# Fitting a helical minibinder to a DUF2508 family protein

A tryptophan sat at the heart of this site, with a strip of small alanines on one side and polar side chains on the other. It belonged to the target, a DUF2508 family protein from Bacillales, or possibly one domain of it.

Target sequence: MSTIKEQLEQAELFLKAWRDAELAVASAQSYSISGRSLTRANLSEIRQQISYWETKVRDLNRKRLGLKPRRKIFGTVPIDS

Starting minibinder, 76 residues: SAAQAAAFQAALGSGLGAQAQYMVDFFEVNIKELEKQLKKAKKEPDPEKREEMVKELKKIIKIFKDPHKILKKLLQ

Predicted structure:
């Protein structure tokens, strides 16, 4: 049984762990060991996880503050621009 | 990978404990692979290249190990 605050703390922990993993995988790209195959496949998965947990943290924060949850992830601007 | 994506989707349906377990397993696989590469890097005959590879691999391993340790405690 978890409160919204506890759920938020756990989600923030997971988000930080995935962001640290992204840094590690991006750093591996500067090596020619087996880092390229490690980085490409893992980076896509890691970034999907980051996106999921960023949304989760935002939704939990809104719920903690009494705000309505967002209806669609679509309001988040995708990608490079 | 497809296998990792399927495991993530299953963990989403099972709650936060399953998410922590998925993350522990994901990080553990990567730590094990990186430690194998560290052993190979220590055998590099070029000392300048060896020093650079070992230094960077140790940094990357720590980045995975720190959250892995925290996540394992969460599962206890």

All structures and binding outcomes here were estimated by computation, and none has been measured.

The binder's second helix lay across that tryptophan, target W18. Its third helix followed target A17, A21 and A24 toward Y31, and its first leaned on target E45, Q49 and Y52. Every swap below was made in the binder.

## F27→M/E52→K/P67→Q

In helix 2, F27 rested against target A17, W18 and A21. In helix 3, E52 grazed target Y31 and P67 met A17. With these swaps, predicted binding suffered. Neither M27 nor K52 held a steady contact, while Q67 still reached target A17. Losing the ring beside the tryptophan seemed the likeliest cost, though it was not tested alone.

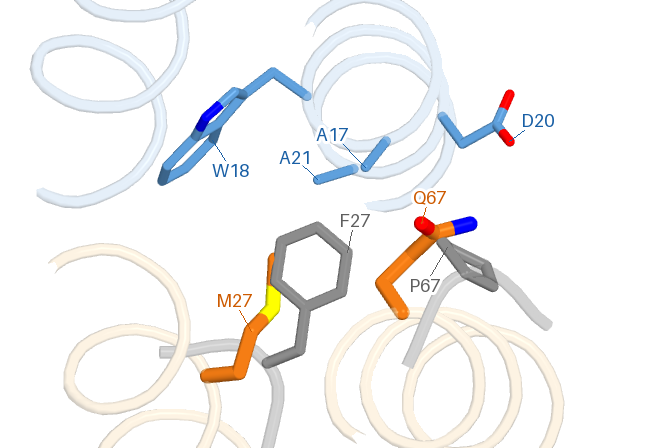
F27→M and P67→Q by target A17, W18, D20 and A21, with old side chains gray, new ones orange and target residues blue. Only one of the repeated predictions is pictured each time, with dashes for its possible hydrogen bonds; the description keeps to bonds found in a majority of the models.

## F27→P/E33→D

This design again replaced the ring on target A17, W18 and A21, and shortened E33, which had no steady partner. Against the running best, the computed effect was a large reduction in binding. No reliable pose emerged. Proline lacks the backbone NH that a helix needs, so it may have distorted helix 2.

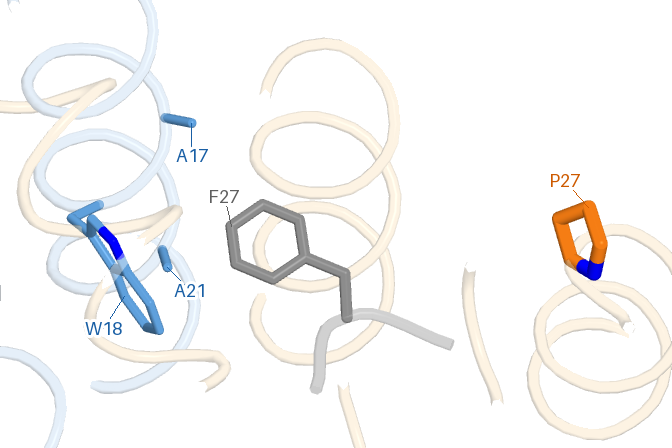
F27→P, laid onto the earlier design's pose, with target A17, W18 and A21.

## F64→I/P67→V

Along helix 3, F64 covered target A21, A24 and V25, and P67 touched A17. With both swapped, the design ranked below the running best in predicted binding. Its placement was too uncertain to read contacts from. Alanines leave room for a large partner, and isoleucine may have underfilled that space.

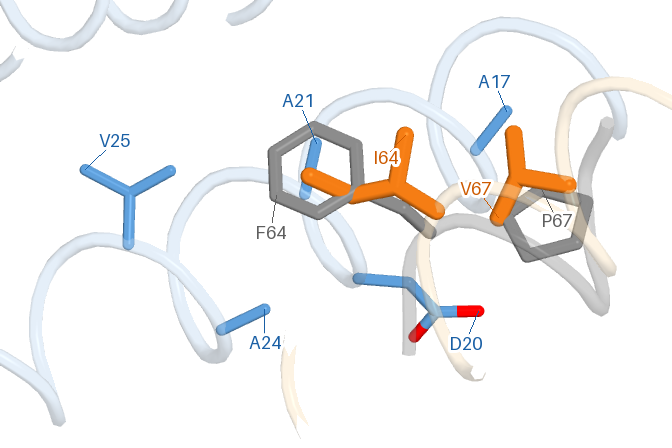
F64→I and P67→V with target A17, D20, A21, A24 and V25.

## F26→V/E52→F/E56→W

F26 in helix 2 nestled among target W18, N42, E45 and I46. E52 brushed target Y31, to which binder E56 was hydrogen-bonded. The variant was modelled as a weaker binder than the running best and could not be placed with confidence. Valine was perhaps too short to replace the ring, though the two new aromatics could also have interfered.

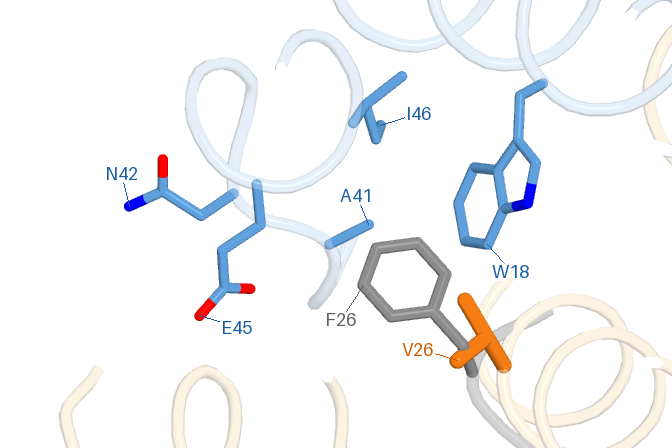
F26→V with target W18, A41, N42, E45 and I46.

## E56→D

E56 in helix 3 both leaned on target Y31 and hydrogen-bonded to it. With aspartate there, the binder was expected to bind about as tightly. D56 kept both interactions, suggesting that a shorter carboxylate sufficed, although binder Q37 lost target I33. The swap was not kept.

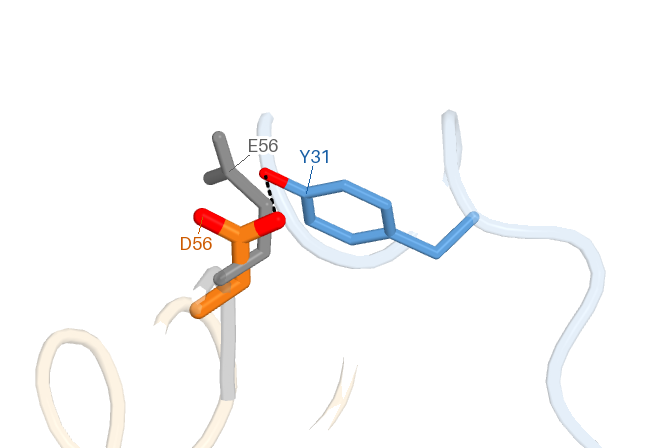
E56→D beside target Y31.

## I60→M

I60, midway along helix 3, fitted against target A24, S27, A28 and Y31. Predicted binding was essentially unaffected by methionine. M60 retained only target A28, so the contacts did not explain the tie; staying hydrophobic may have been enough. Isoleucine stayed.

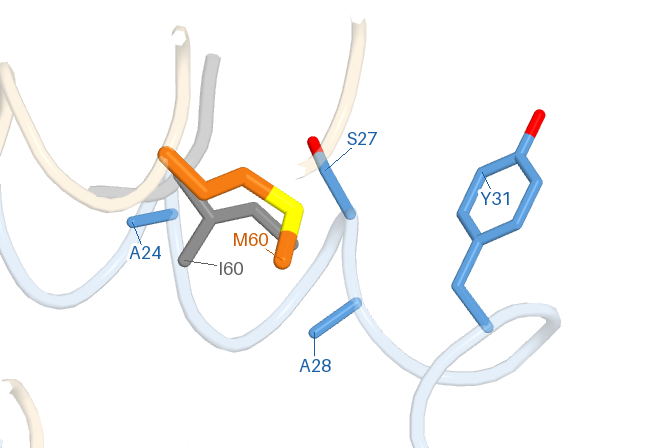
I60→M with target A24, S27, A28 and Y31.

## Q37→E/E56→D

Q37, late in helix 2, touched target I33, while E56 bonded to Y31. The computed effect of the pair on binding was neutral. E37 moved to target S37 and D56 held Y31, apparently an even trade, and neither was carried forward.

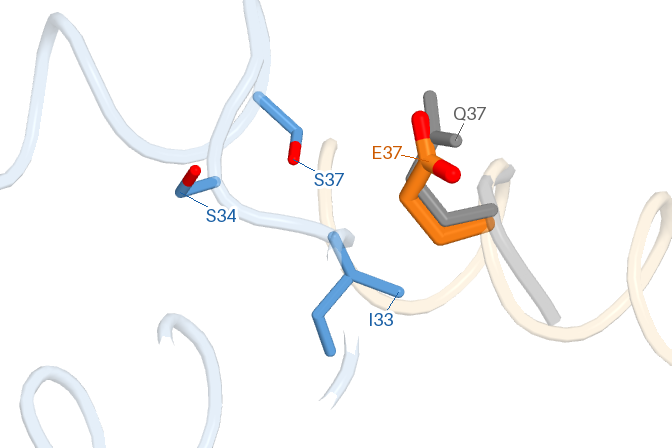
Q37→E with target I33, S34 and S37.

## L12→Y/E33→Y/I60→E

L12 in helix 1 lay on target Y52, E33 was free, and I60 faced target A24, S27, A28 and Y31. This design fell far below the running best in predicted binding and had no dependable pose. Burying a charge at position 60 was a plausible cause, but it could not be separated from the two tyrosines.

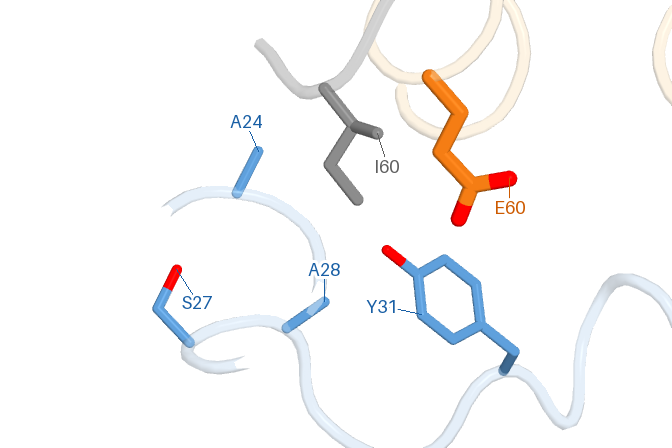
I60→E with target A24, S27, A28 and Y31.

## F8→I

F8 in helix 1 rested on target Q49 and Y52. The isoleucine variant was modelled as roughly equivalent to the running best. I8 touched target E45 instead, suggesting that this ring was dispensable. The swap was not adopted.

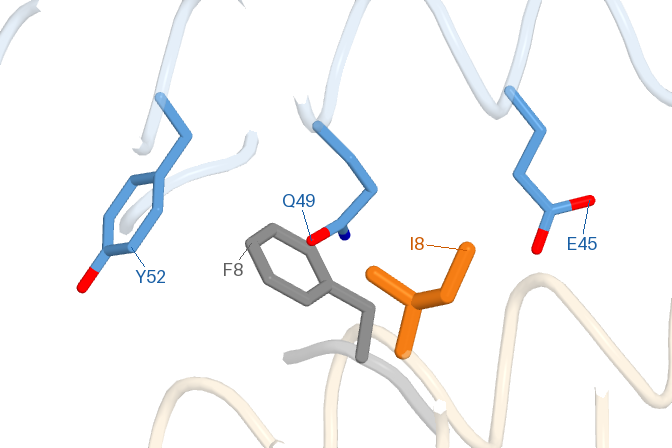
F8→I with target E45, Q49 and Y52.

## F8→L/F26→Y/I60→Y

F8 met target Q49 and Y52, F26 sat between W18 and the helix bearing E45, and I60 covered the patch around A28. With all three swapped, the binder was expected to bind less tightly. L8 touched target E45 and Q49, and Y60 bonded to the target S27 backbone but left A24 and Y31. Y26 lost target E45, and its binder neighbor F27 lost W18. The bulkier tyrosines may have disturbed the central packing.

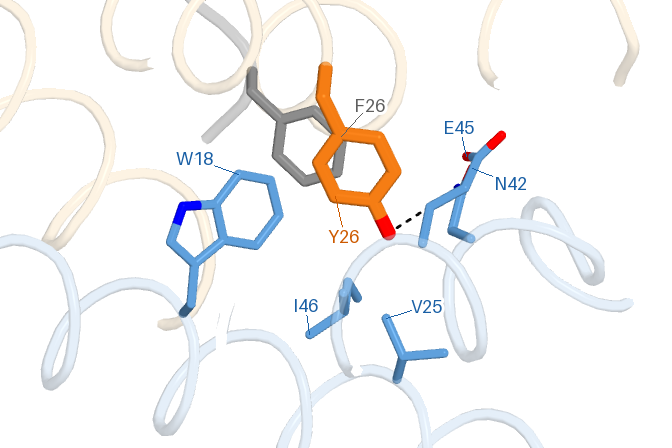
F26→Y with target W18, V25, N42, E45 and I46.

## L34→Y

In the starting design, still the running best, L34 of helix 2 touched target L38. With tyrosine, predicted binding improved. Y34 reached target A28, and binder E56 gained a hydrogen bond to target S27. The longer side chain probably spanned the gap better, and this design became the running best.

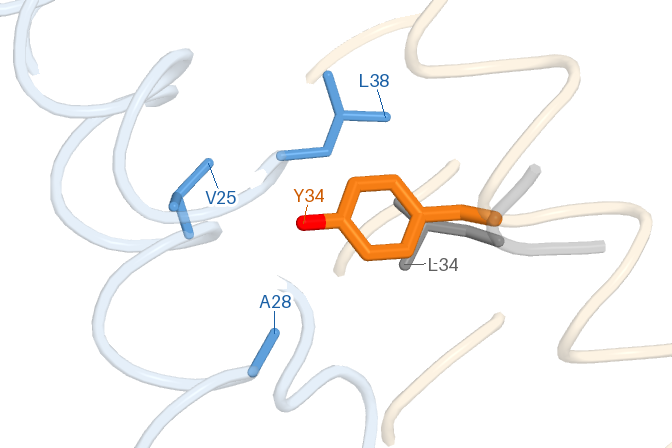
L34→Y with target V25, A28 and L38.

## E33→R/L71→F

E33 still lacked a steady partner, and L71, near the end of helix 3, touched target F14. The computed effect was an improvement in binding, and both swaps were kept. R33 lay against target L38, and F71 covered L13 and F14, a hydrophobic pair well suited to a ring.

The pose also shifted. Binder Y34 left target A28 for L38 and a hydrogen bond to N42, while binder L12 and F27 lost target Y52 and A17, respectively. Either swap could have driven the gain.

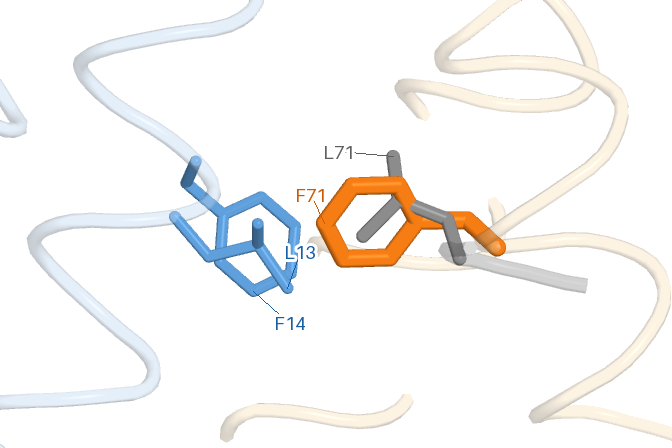
L71→F with target L13 and F14.

## Q4→R/Q37→E

By now Q4 in helix 1 had no steady contact, and Q37 only skimmed target S32, S34, G35 and L38. The design ranked above the running best in predicted binding and replaced it. R4 formed a salt bridge with target E9, E37 hydrogen-bonded to target S32 and S34, and binder K40 also bonded to S34. Serines are good partners for a carboxylate, but E37 had earlier been part of a neutral pair, so the new pose or R4 may have mattered.

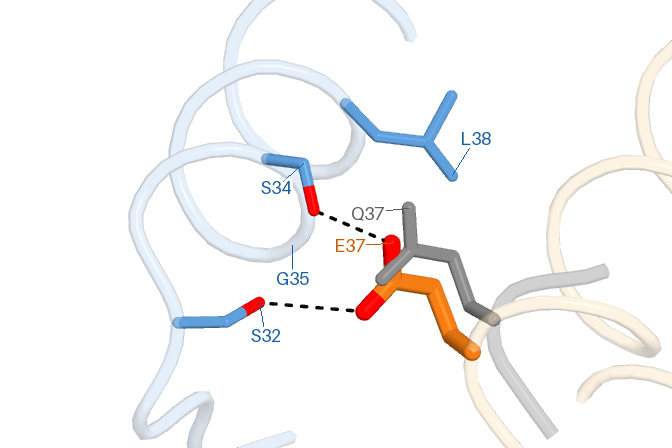
Q37→E with target S32, S34, G35 and L38.

## A7→Q/M53→L

A7 in helix 1 sat against target E6, and M53 in helix 3 against Y31. This variant was predicted to be a far weaker binder. Q7 found no steady partner, L53 only grazed target I33 and S34, and binder R4 and E37 lost their bonds to target E9 and S32. Glutamine may have crowded helix 1 away, or branched leucine may have fitted the tyrosine less well than flexible methionine.

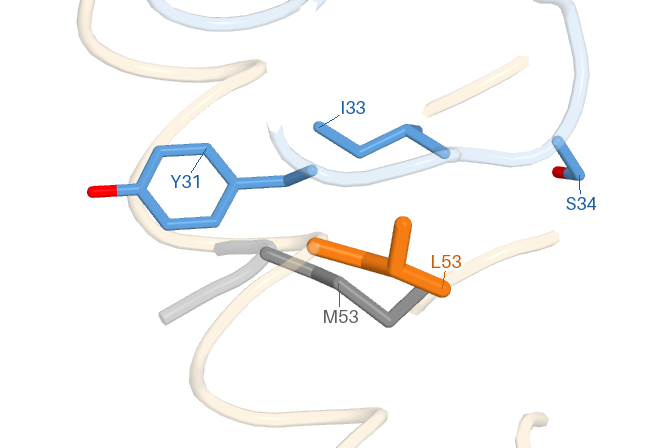
M53→L with target Y31, I33 and S34.

## L16→I/Q19→L/E37→D

Early in helix 2, L16 touched target Q10 and F14, and Q19 touched F14, Y52 and W53. E37 held the two target serines. After these swaps, the binder was expected to bind less tightly. The pose shifted: I16 kept its partners, L19 retained only target W53, and D37 scarcely reached target L38 and T39. Aspartate was perhaps too short for the serines, though helix 1 lost contacts too.

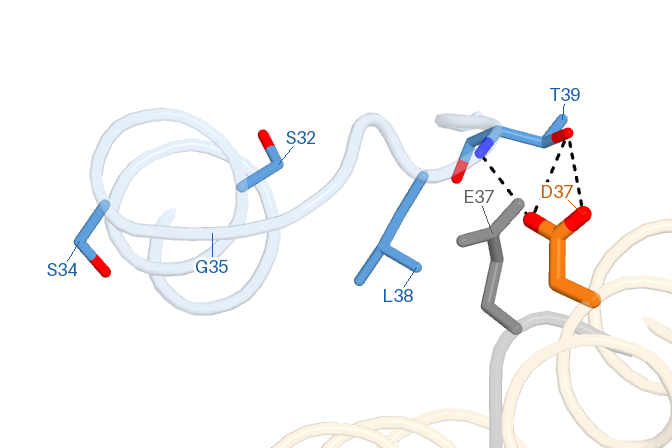
E37→D with target S32, S34, G35, L38 and T39.

## Y34→K

Y34 lay on target L38 and hydrogen-bonded to N42. With lysine, predicted binding suffered badly. K34 made only glancing contact with target A28 and S32, the pose moved, and helix 1 lost target E6, E9 and Q10. A flexible, charged chain apparently could not brace the interface as the ring had.

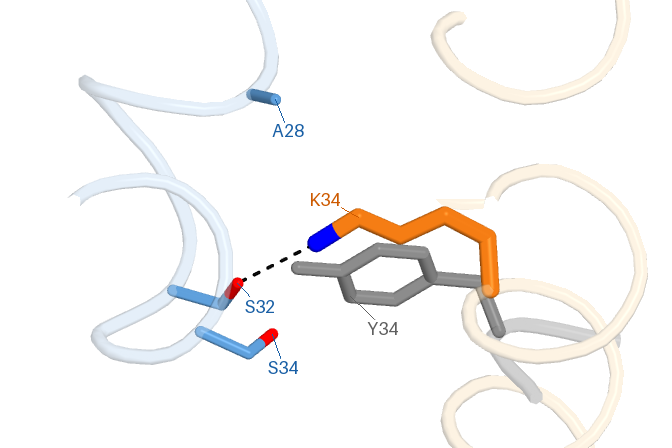
Y34→K, with the old binder laid onto the new pose, near target A28, S32 and S34.

## Y34→F

This swap removed just the hydroxyl from the tyrosine that met target L38 and N42. The computed effect was a reduction in binding. F34 lost both partners and merely brushed target V25, and helix 1 again lost its earlier contacts. The hydrogen bond probably held the ring in place, so aromatic bulk alone was not enough.

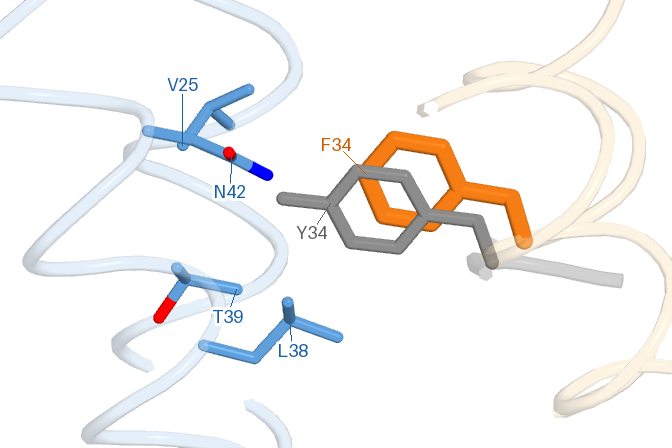
Y34→F with target V25, L38, T39 and N42.

## E37→L/I63→L

E37 bonded to target S32 and S34, and I63 in helix 3 touched D20 and A24. The design ranked below the running best in predicted binding. L37 touched target S34 without bonding, L63 kept only A24, and binder K40 and P67 lost target S34 and A17. Lost polar bonds and looser helix 3 packing could both have contributed.

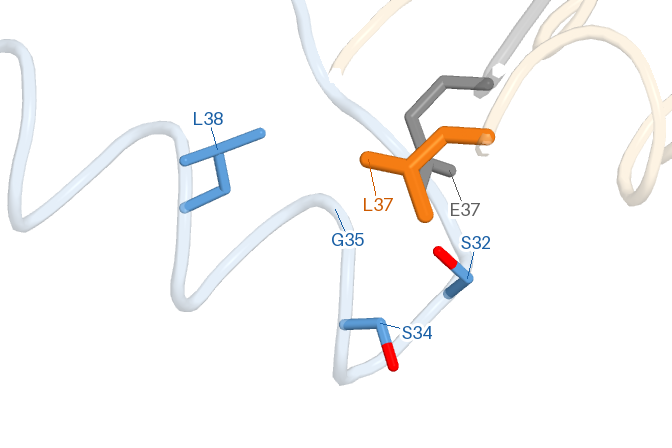
E37→L with target S32, S34, G35 and L38.

## A10→M/E37→K/P67→I

A10 in helix 1 had no steady partner, E37 held the target serines, and P67 touched target A17. The variant was modelled as a stronger binder and became the running best. M10 remained free, K37 lay along target Y31 and L38, and I67 covered A17 and A21. Binder Y34, E56 and L57 all gained contact with target Y31, though binder M23 lost A17 and F26 lost N42.

The serine bonds thus appeared replaceable. Lysine's long chain may have favored packing around target Y31, and isoleucine may have suited helix 3 better than proline, but neither was tested alone.

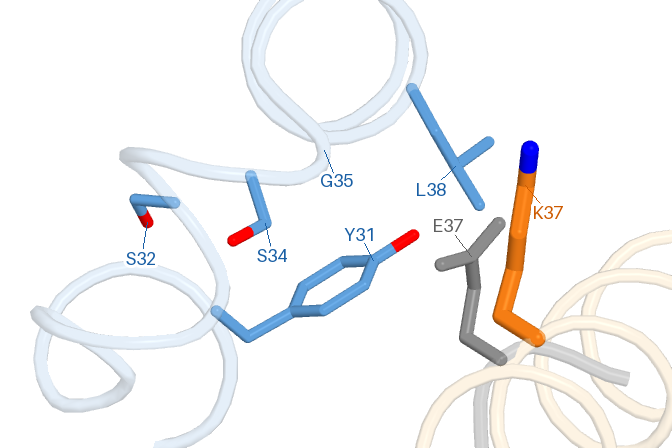
E37→K with target Y31, S32, S34, G35 and L38.

## What the target wanted

That last design was the best overall, carrying Q4→R/A10→M/E33→R/L34→Y/Q37→K/P67→I/L71→F. It was predicted to bind far better than the start, with a confidently modelled interface made by helices 2 and 3.

Final sequence: SAARAAAFQMALGSGLGAQAQYMVDFFEVNIKRYEKKLKKAKKEPDPEKREEMVKELKKIIKIFKDIHKIFKKLLQ

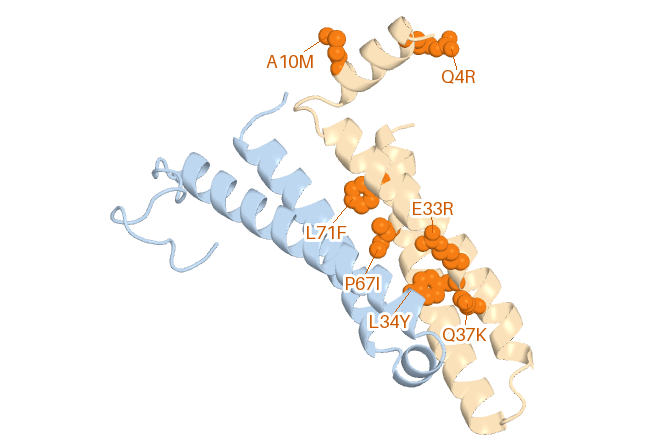
The final complex, with the target pale blue, the binder pale orange and side chains that differ from the start as orange spheres.

The predictions favored a hydrophobic core, with binder Y22, M23, F26 and F27 around target W18, and binder I60, I63, F64 and I67 along the alanine strip. Binder F71 extended this onto target L13 and F14. The clearest single preference was tyrosine at binder position 34, whose ring met target Y31 and L38 while it joined binder N30 in bonding to target N42.

Near target Y31, the favored designs kept methionine at binder position 53 and a hydrogen-bonding carboxylate at 56. They had a long side chain at 37, either glutamate reaching the serines or lysine lying against the tyrosine.

The predictions argued directly against lysine or phenylalanine at binder position 34. On the less certain evidence of combined swaps, they also disfavored replacing binder F26, F27 or F64, putting proline into helix 2, placing a charge at 60, and pairing glutamine at 7 with leucine at 53.